A tryptophan, flanked by an alanine and a nearby isoleucine, marked a hydrophobic patch on one helix of the target, an acylphosphatase from Gammaproteobacteria. The binder was a nanobody (VHH) of 125 residues.

Target sequence: MESSQYIFVVSGVVQCVGFRYHTSRQAQAMGLSGYAKNLNDGRVEVLAVGESQQIEKLHAWLNIGPSSAIVDNVDMHQVKDSERQDVRVGTFKIL

Starting nanobody sequence: QVQLVESGGGLVQAGGSLRLACIASGRTSRIKQMAWFRQAPGKEREFVAAISWSDGSTYYGESVKGRFTISRDNAKNTVYLQMNRLKPEDTAVYFCAASFATFYSYSDREVYYFWGQGTQVTVSS

Structure prediction before any mutation:
């Protein structure tokens, strides 16, 4: 599978601390498409689409976050082919 | 978030042994994988060994397999590198590294966000 699609759910003090912005900067630098989206329960959902090795690097960074955030946990799920989201290549949105 | 301090380096004759230790402090409950890397003068940082927190699996660089053993002390947040049958080409600064997740790319330094300052190992012939 040349391009993979993963969803991460990040817990902690991760909203209103620049987390989605910095995630978008990291993902773009890694050539990944997707989004970072605030959830109603205070978590952040991150969709990453691209090469598996680059997604693994983003996963490592998400466990750290920017200095203004406190990351307590990152759940990871590979998106199955039947559930893949349409994502414009080269875009990483903040939602 | 995590501080790592290496110890145990020094000067040793070829064929000898050293045991390195890496003590972690800070948010150590988040650590899921630790590794040793080394860097000789003028060379890129090279993977030496890694250990997973979840199942205790160990991984080794080809040049050290059979000679080096990575282990951990679950109670003390400490990882060790036992280095036997040392060779002059093992001379390097040895760095401890840690990650908050387990990765199949355990030899890729970019997945480790916490690093120690390093400890010098010099192997004389």
């Amino acid at each position: 599978m040349e391009s993979s699609q993963y969803i991460f759910v990040v817990s902690g003090v991760v909203q209103c601390v620049g987390f989605r912005y910095h995630t978008s900067r990291q993902a773009q630098a890694m050539g990944l498409s997707g989004y970072a989206k605030n959830l109603n329960d205070g978590r952040v959902e991150v969709l990453a689409v691209g090469e598996s090795q680059q997604i693994e690097k983003l996963h490592a960074w998400l466990n750290i976050g920017p200095s203004s955030a406190i990351v307590d946990n990152v759940d990871m799920h590979q998106v199955k082919d039947s559930e893949r989201q349409d994502v414009r290549v080269g875009t990483f949105k903040i939602l | 978030q995590v501080q790592l301090v290496e110890s145990g380096g020094g000067l040793v004759q070829a064929g000898g042994s050293l045991r390195l230790a890496c003590i972690a402090s800070g948010r150590t409950s988040r650590i899921k994988q630790m590794a040793w890397f080394r860097q000789a003068p003028g060379k890129e940082r090279e993977f030496v060994a890694a250990i997973s927190w979840s199942d205790g699996s160990t991984y080794y660089g080809e040049s050290v397999k059979g000679r080096f053993t990575i282990s951990r002390d679950n109670a003390k947040n400490t990882v060790y590198l036992q280095m036997n049958r040392l060779k002059p080409e093992d001379t390097a600064v040895y760095f401890c590294a840690a990650s908050f997740a387990t990765f199949y790319s355990y030899s890729d330094r970019e997945v480790y966000y916490f690093w120690g300052q390093g400890t010098q190992v010099t192997v004389s012939s």

All structures were computed, and each change in binding reflects a prediction for the modeled interface, not a measurement. Residues were numbered sequentially along each chain, without an antibody numbering scheme.

In the starting model, the nanobody's CDR3 lay along the target helix. Its Phe100, Tyr113 and Phe114 met the patch formed by the target's Ala60, Trp61 and Ile64, while its residues 103 to 105 and Glu110 engaged the stretch around the target's Glu56 and Lys57. From CDR1, Arg27 and Arg30 reached a neighboring target strand at Val71 and Asp72. Every mutation was made in the nanobody, and each mutant was built on and compared with the best design up to that point, termed the template.

## Mutant 1: R30Y and Y113F

With R30Y and Y113F, predicted binding deteriorated sharply versus the template. The nanobody's Arg30 had hydrogen-bonded to the target's Asn63 and Val71 backbone, and its Tyr113 had packed against the target's Ala60, Trp61 and Ile64. The mutant could not be placed reliably, leaving its contacts unknown. Tyrosine lacks arginine's charge and multiple hydrogen-bond donors, while phenylalanine lacks tyrosine's hydroxyl, and either loss could have mattered.

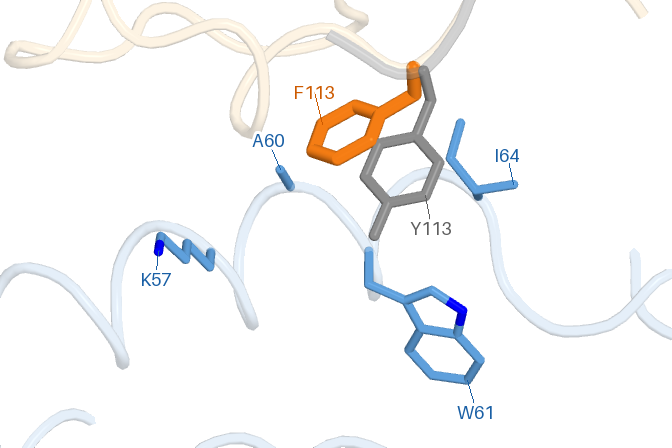
Y113F is shown near the target's Lys57, Ala60, Trp61 and Ile64, with the mutant laid onto the template's pose, the old side chain gray, the new one orange and target residues blue. Throughout, dashed lines are the polar contacts of just the one model drawn; a bond that most other predictions lack is treated as absent in the text.

## Mutant 2: R27E and F100I

Carrying R27E and F100I, the nanobody was predicted to be a much weaker binder than the template. Its Arg27 had formed a salt bridge with the target's Asp72 and a hydrogen bond to the Val71 backbone, while its Phe100 had rested on the target's Asn63 and Ile64. No dependable pose emerged. Glutamate would be expected to repel Asp72, and isoleucine offers less flat surface than a ring, but the two effects were not separated.

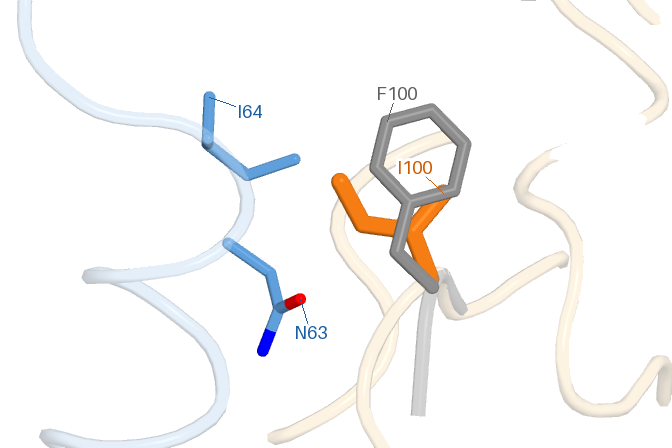
F100I is shown beside the target's Asn63 and Ile64, with the mutant laid onto the template's pose.

## Mutant 3: Y104I

The modeled complex suggested that Y104I greatly tightened binding, and this mutant became the template. Residue 104 of CDR3 hydrogen-bonded to the target's Glu56 both before and after the change, using its backbone, so the bond did not require tyrosine. The contacts therefore did not explain the gain. A compact, β-branched side chain may have favored a loop shape suited to the helix.

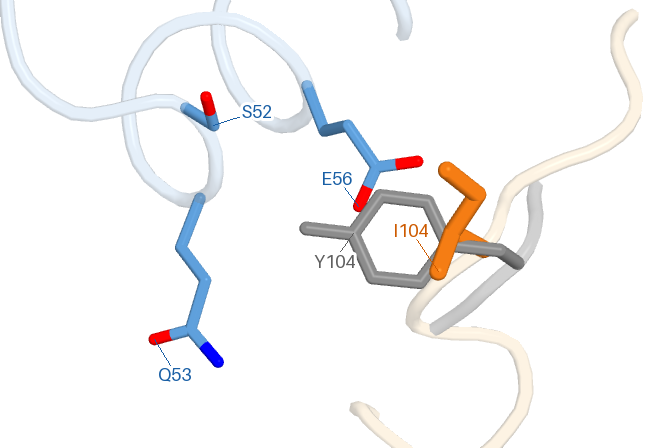
Y104I is shown with the target's Ser52, Gln53 and Glu56.

## Mutant 4: R27V and F114P

For the R27V/F114P mutant, predicted affinity fell far below that of the template, and the binding pose was uncertain. The nanobody's Val27 could supply neither arginine's salt bridge to the target's Asp72 nor its side-chain hydrogen bond to the Val71 backbone. At position 114, proline removed a ring that had packed on the target's Ile64 and would also have constrained the base of CDR3. Either mutation, or both, could have been responsible.

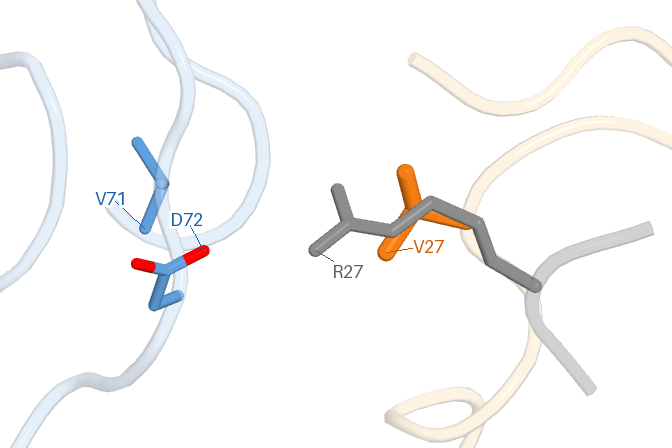
R27V is shown with the target's Val71 and Asp72.

## Mutant 5: F100N

Taken alone, F100N was predicted to make binding far less tight than in the template. The nanobody's Phe100 had covered the target's Asn63 and Ile64, whereas the asparagine mutant had no trustworthy placement. As a single mutation, this tied the loss to position 100. A small polar amide was probably a poor substitute for a broad nonpolar face against isoleucine.

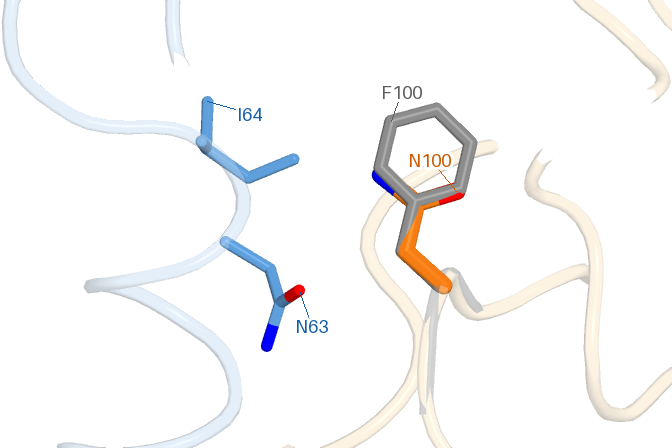
F100N is shown near the target's Asn63 and Ile64, with the mutant laid onto the template's pose.

## Mutant 6: R30M and F100V

With R30M and F100V, computed binding deteriorated greatly, again without a reliable pose. Methionine kept much of the length of the nanobody's Arg30 but none of the side-chain donors suited to the target's Asn63 and Val71 backbone. Valine kept position 100 nonpolar but had less reach toward the target's Asn63 and Ile64. The result was consistent with a need for the Phe100 ring, although the change at position 30 confounded that reading.

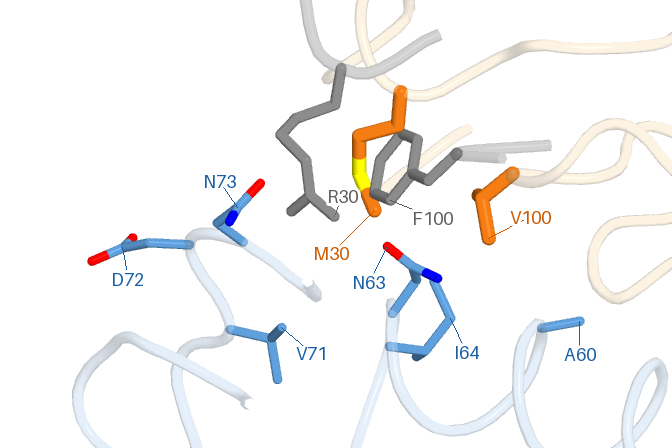
F100V and R30M are shown with the target's Ala60, Asn63, Ile64, Val71, Asp72 and Asn73.

## Mutant 7: F103Y and V111Y

Carrying F103Y and V111Y, the nanobody was expected to bind far more weakly than the template. Its Phe103 had packed against the target's Glu56, His59 and Ala60, and its Val111 had only grazed Ala60. Both mutations added bulk and a hydroxyl near the same part of the helix. Crowding was thus plausible, but the mutant's pose was too uncertain to confirm it or to implicate either tyrosine.

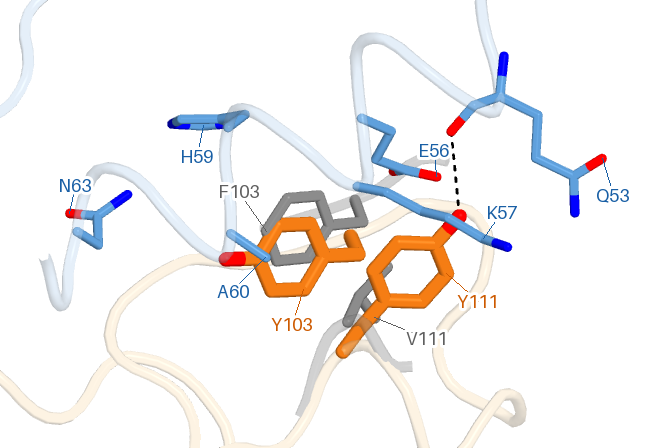
F103Y and V111Y are shown with the target's Gln53, Glu56, Lys57, His59, Ala60 and Asn63.

## Mutant 8: F103N and I104K

The model suggested that F103N with I104K loosened binding relative to the template. Where the nanobody's Phe103 had packed on the target's Glu56, His59 and Ala60, asparagine only brushed Glu56 and Ala60. The nanobody's Lys104 lay against Glu56 without forming a salt bridge, and the backbone hydrogen bond at this position disappeared. Elsewhere, its Arg30 gained a hydrogen bond to the target's Asn63 backbone and its Asp108 paired with the target's Lys57, apparently without making up for the losses.

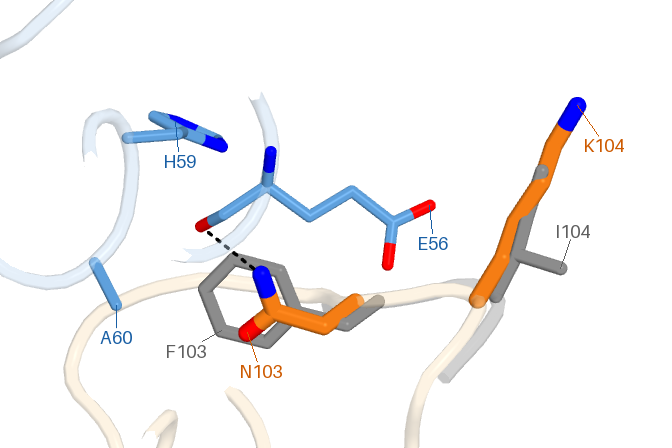
F103N and I104K are shown with the target's Glu56, His59 and Ala60.

## Mutant 9: Q33E

For the Q33E mutant, predicted affinity fell relative to the template. Neither glutamine nor glutamate at this CDR1 position made a consistent contact with the target, so the contacts offered no explanation. The added negative charge may have acted indirectly, for example on the arrangement of the binding loops.

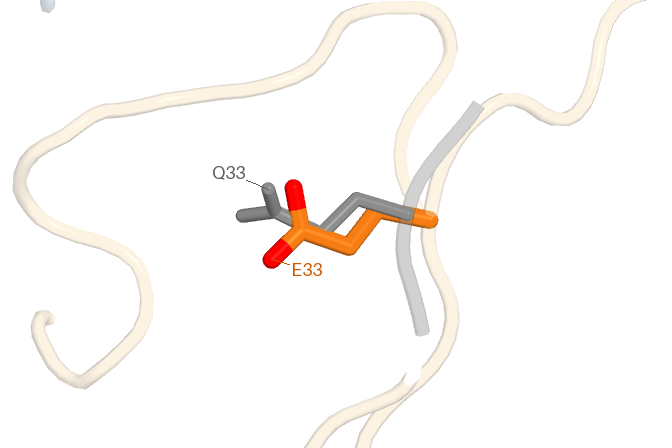
Q33E is shown with no target residue close enough to be drawn.

## Mutant 10: T102S and V111L

Taken together, T102S and V111L were predicted to give tighter binding, and both entered the template. The nanobody's Val111 had made only glancing contact with the target's Ala60, whereas the longer leucine packed on Glu56 and Lys57, presumably along their aliphatic stems. The nanobody's Ser102 lightly touched the target's His59, where threonine had made no lasting contact, and its Phe103 ceased to pack on His59. The leucine packing was the more evident explanation, but neither mutation was tested alone.

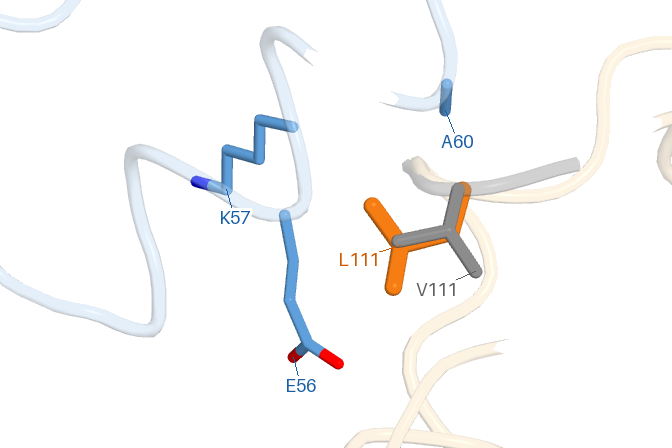
V111L is shown with the target's Glu56, Lys57 and Ala60.

## Mutant 11: F114W

With F114W, predicted binding deteriorated versus the template. The nanobody's Trp114 packed on the target's Ile64 as phenylalanine had, and the larger ring found no additional partner. The contacts did not account for the decline, although the indole may have fitted the available space less well.

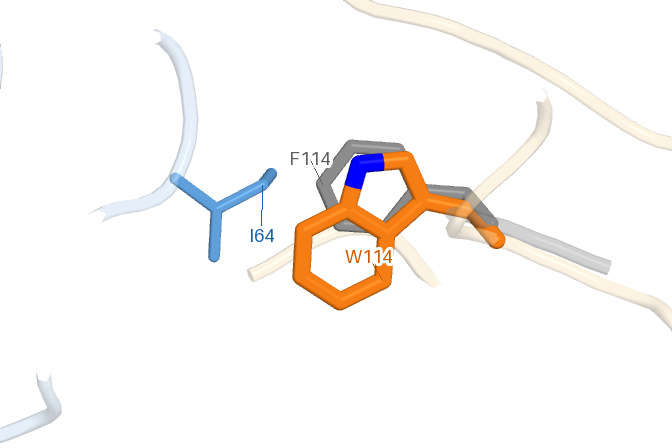
F114W is shown with the target's Ile64.

## Mutant 12: F103L

Carrying F103L, the nanobody was predicted to be a stronger binder, and the mutation was carried forward. In the template, its Phe103 had packed only on the target's Glu56, and leucine made even lighter contact there. Added contact was therefore not the explanation. A smaller side chain that remained nonpolar may have let CDR3 settle more comfortably against the helix.

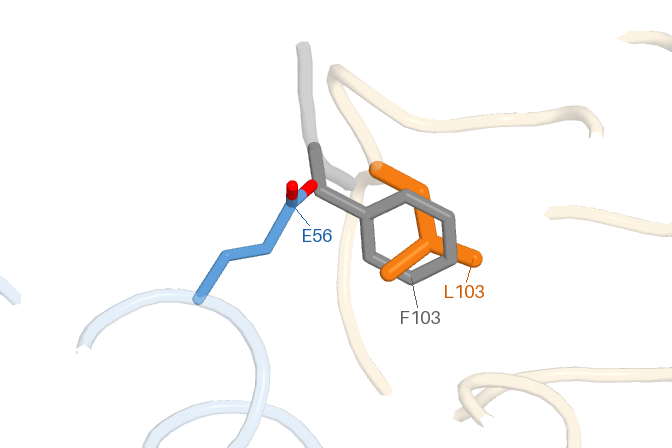
F103L is shown with the target's Glu56.

## Mutant 13: L103N

The modeled complex suggested that L103N loosened binding versus the template. Like leucine, asparagine only skimmed the target's Glu56. However, the neighboring Ile104 of the nanobody lost its backbone hydrogen bond to Glu56, while its Ala101 came to pack on the target's Ala60. That bond had also been absent from mutant 8, which shared Asn103, suggesting that a nonpolar residue here helped to hold the loop in register.

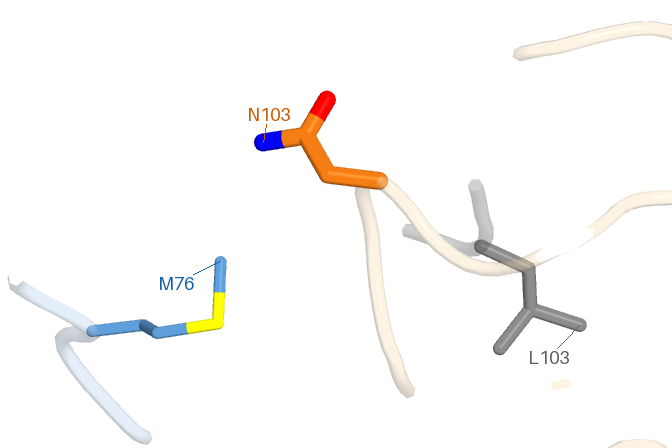
L103N is shown with the target's Met76, with the template laid onto the mutant's pose.

## Mutant 14: F114L

For the F114L mutant, computed affinity fell steeply relative to the template. The nanobody's Leu114 still packed on the target's Ile64, but its Arg27 lost the hydrogen bond to the target's Val71 backbone, and its Arg30 gained packing on Val71. A change in CDR3 had thus altered contacts in CDR1. Together with F114W, this suggested that phenylalanine's particular size and shape helped to seat the nanobody.

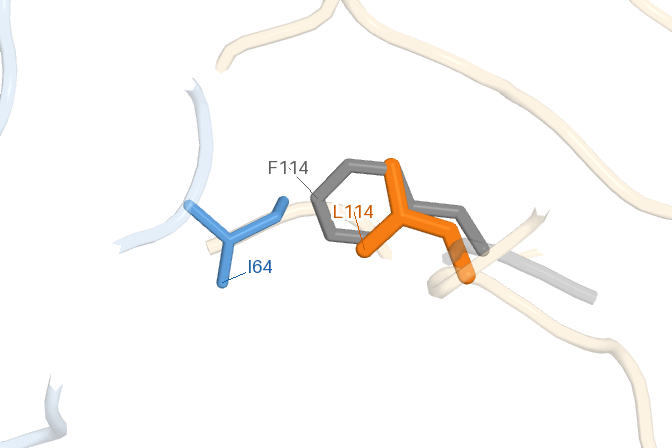
F114L is shown with the target's Ile64.

## Mutant 15: Y113W

On its own, Y113W was predicted to make the nanobody bind much less tightly than the template. Its Tyr113 had spanned the target's Ala60, Trp61 and Ile64, whereas tryptophan retained Trp61 and Ile64 but no longer packed on Ala60. The wider ring was probably unable to sit as closely against the helix, and it also lacked the tyrosine hydroxyl.

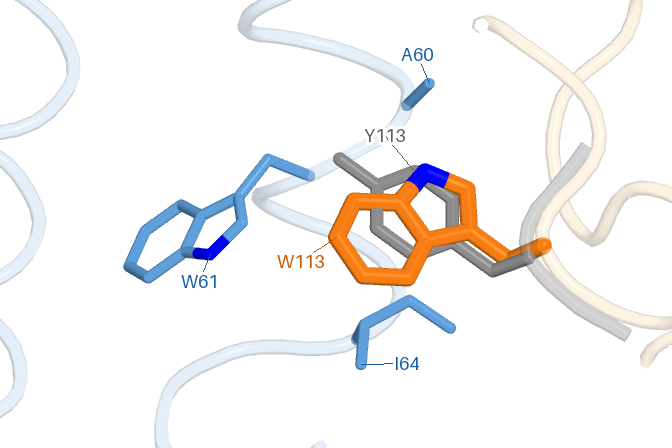
Y113W is shown with the target's Ala60, Trp61 and Ile64.

## Mutant 16: S105D and L111N

With S105D and L111N, modeled binding deteriorated severely versus the template. The nanobody's Ser105 had hydrogen-bonded to the target's Glu56 through both backbone and side chain. Aspartate kept only the backbone bond and placed a negative charge beside the glutamate. At position 111, leucine's packing on the target's Glu56 and Lys57 gave way to faint asparagine contacts with those residues and Ala60. Both changes looked unfavorable, and a new salt bridge from the nanobody's Asp108 to Lys57 evidently did not offset them.

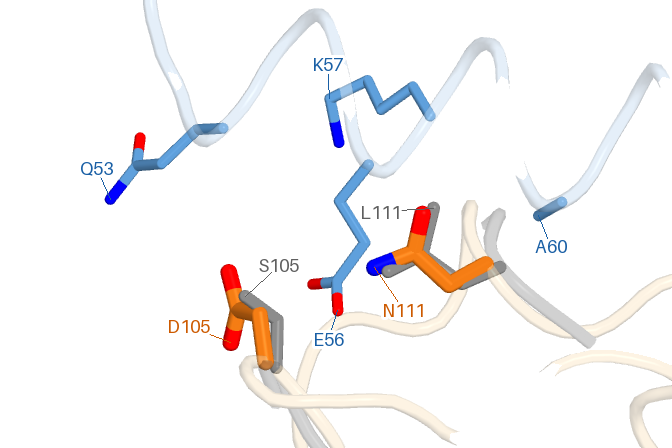
L111N and S105D are shown with the target's Gln53, Glu56, Lys57 and Ala60.

## Mutant 17: R30Q

Carrying R30Q, the nanobody was predicted to be a far weaker binder than the template. Its Arg30 had hydrogen-bonded to the target's Asn63 and to the backbone of Val71 and Asp72, and had also packed on Asp72. Glutamine kept the bonds to the strand backbone but lost the Asn63 bond and the packing. Arginine's reach and positive charge probably allowed it to engage helix and strand together, consistent with the losses in the Tyr30 and Met30 double mutants.

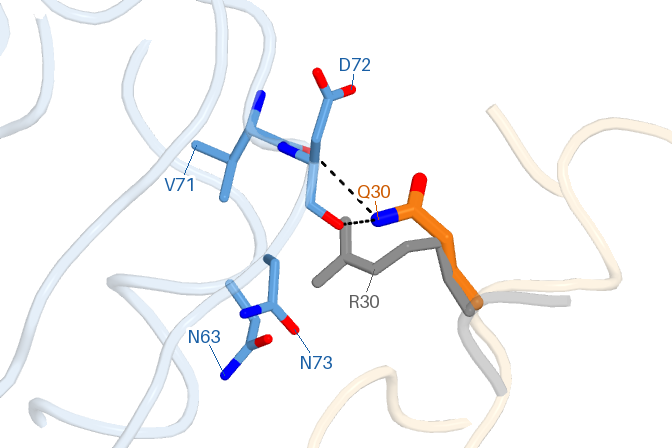
R30Q is shown with the target's Asn63, Val71, Asp72 and Asn73.

## Mutant 18: S102N and D108P

The model suggested that S102N with D108P loosened binding relative to the template. The nanobody's Ser102 had lightly touched the target's Glu56 and His59, and asparagine touched only His59. Its Asp108 had grazed the target's Gln53 and Lys57, whereas proline made no persistent contact, and its Glu110 gained packing on Lys57. These small shifts did not clearly explain the result, though proline may have restricted the loop's shape.

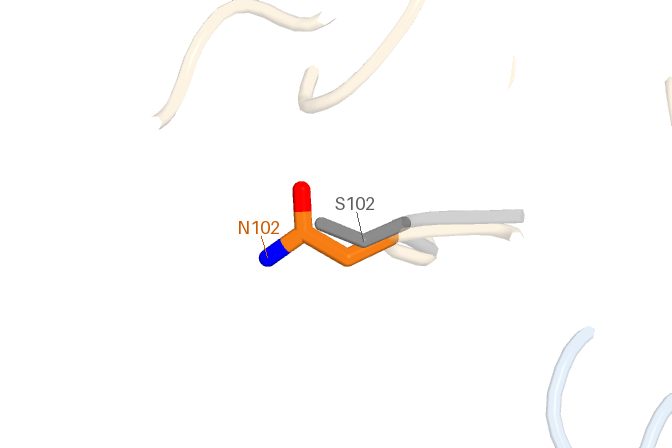
S102N is shown with no target residue close enough to be drawn.

## The final design

The best design was mutant 12, which combined T102S, F103L, Y104I and V111L, all in CDR3. It was predicted to bind far better than the starting nanobody, and its interface was modeled with confidence.

Final nanobody sequence: QVQLVESGGGLVQAGGSLRLACIASGRTSRIKQMAWFRQAPGKEREFVAAISWSDGSTYYGESVKGRFTISRDNAKNTVYLQMNRLKPEDTAVYFCAASFASLISYSDRELYYFWGQGTQVTVSS

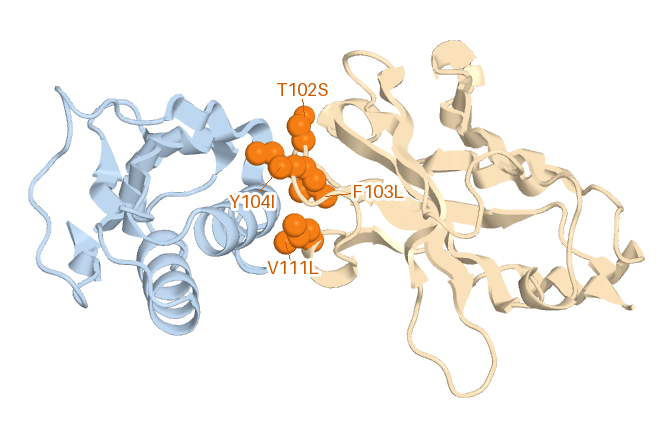
The whole final complex is shown with the target pale blue, the nanobody pale orange and the side chains that differ from the start as orange spheres.

## What the predictions favored

At the target's strand, the predictions favored long, positively charged hydrogen-bond donors. The nanobody's Arg30 linked the target's Asn63 to the backbone of Val71 and Asp72, and even glutamine was a poor replacement. Its Arg27 paired with Asp72 and bonded to the Val71 backbone, although it was only ever mutated alongside another residue.

On the target's Ala60, Trp61 and Ile64 patch, the models preferred single aromatic rings: the nanobody's Phe100, Tyr113 and Phe114. Asparagine at 100, tryptophan at 113 or 114, and leucine at 114 each weakened predicted binding.

Around the target's Glu56, His59 and Lys57, the predictions favored moderately sized aliphatic residues, namely the nanobody's Leu103, Ile104 and, with Ser102 as its partner mutation, Leu111, while its Ala101 packed on His59. The favored arrangement kept hydrogen bonds to Glu56 from the backbone of nanobody residues 104 and 105 and the Ser105 hydroxyl, as well as a salt bridge from its Glu110 to Lys57. The changes to avoid were asparagine at 103, glutamate at 33 and, on evidence from double mutants only, an acid facing Glu56 or Asp72, tyrosines at both 103 and 111, and proline at 108 or 114.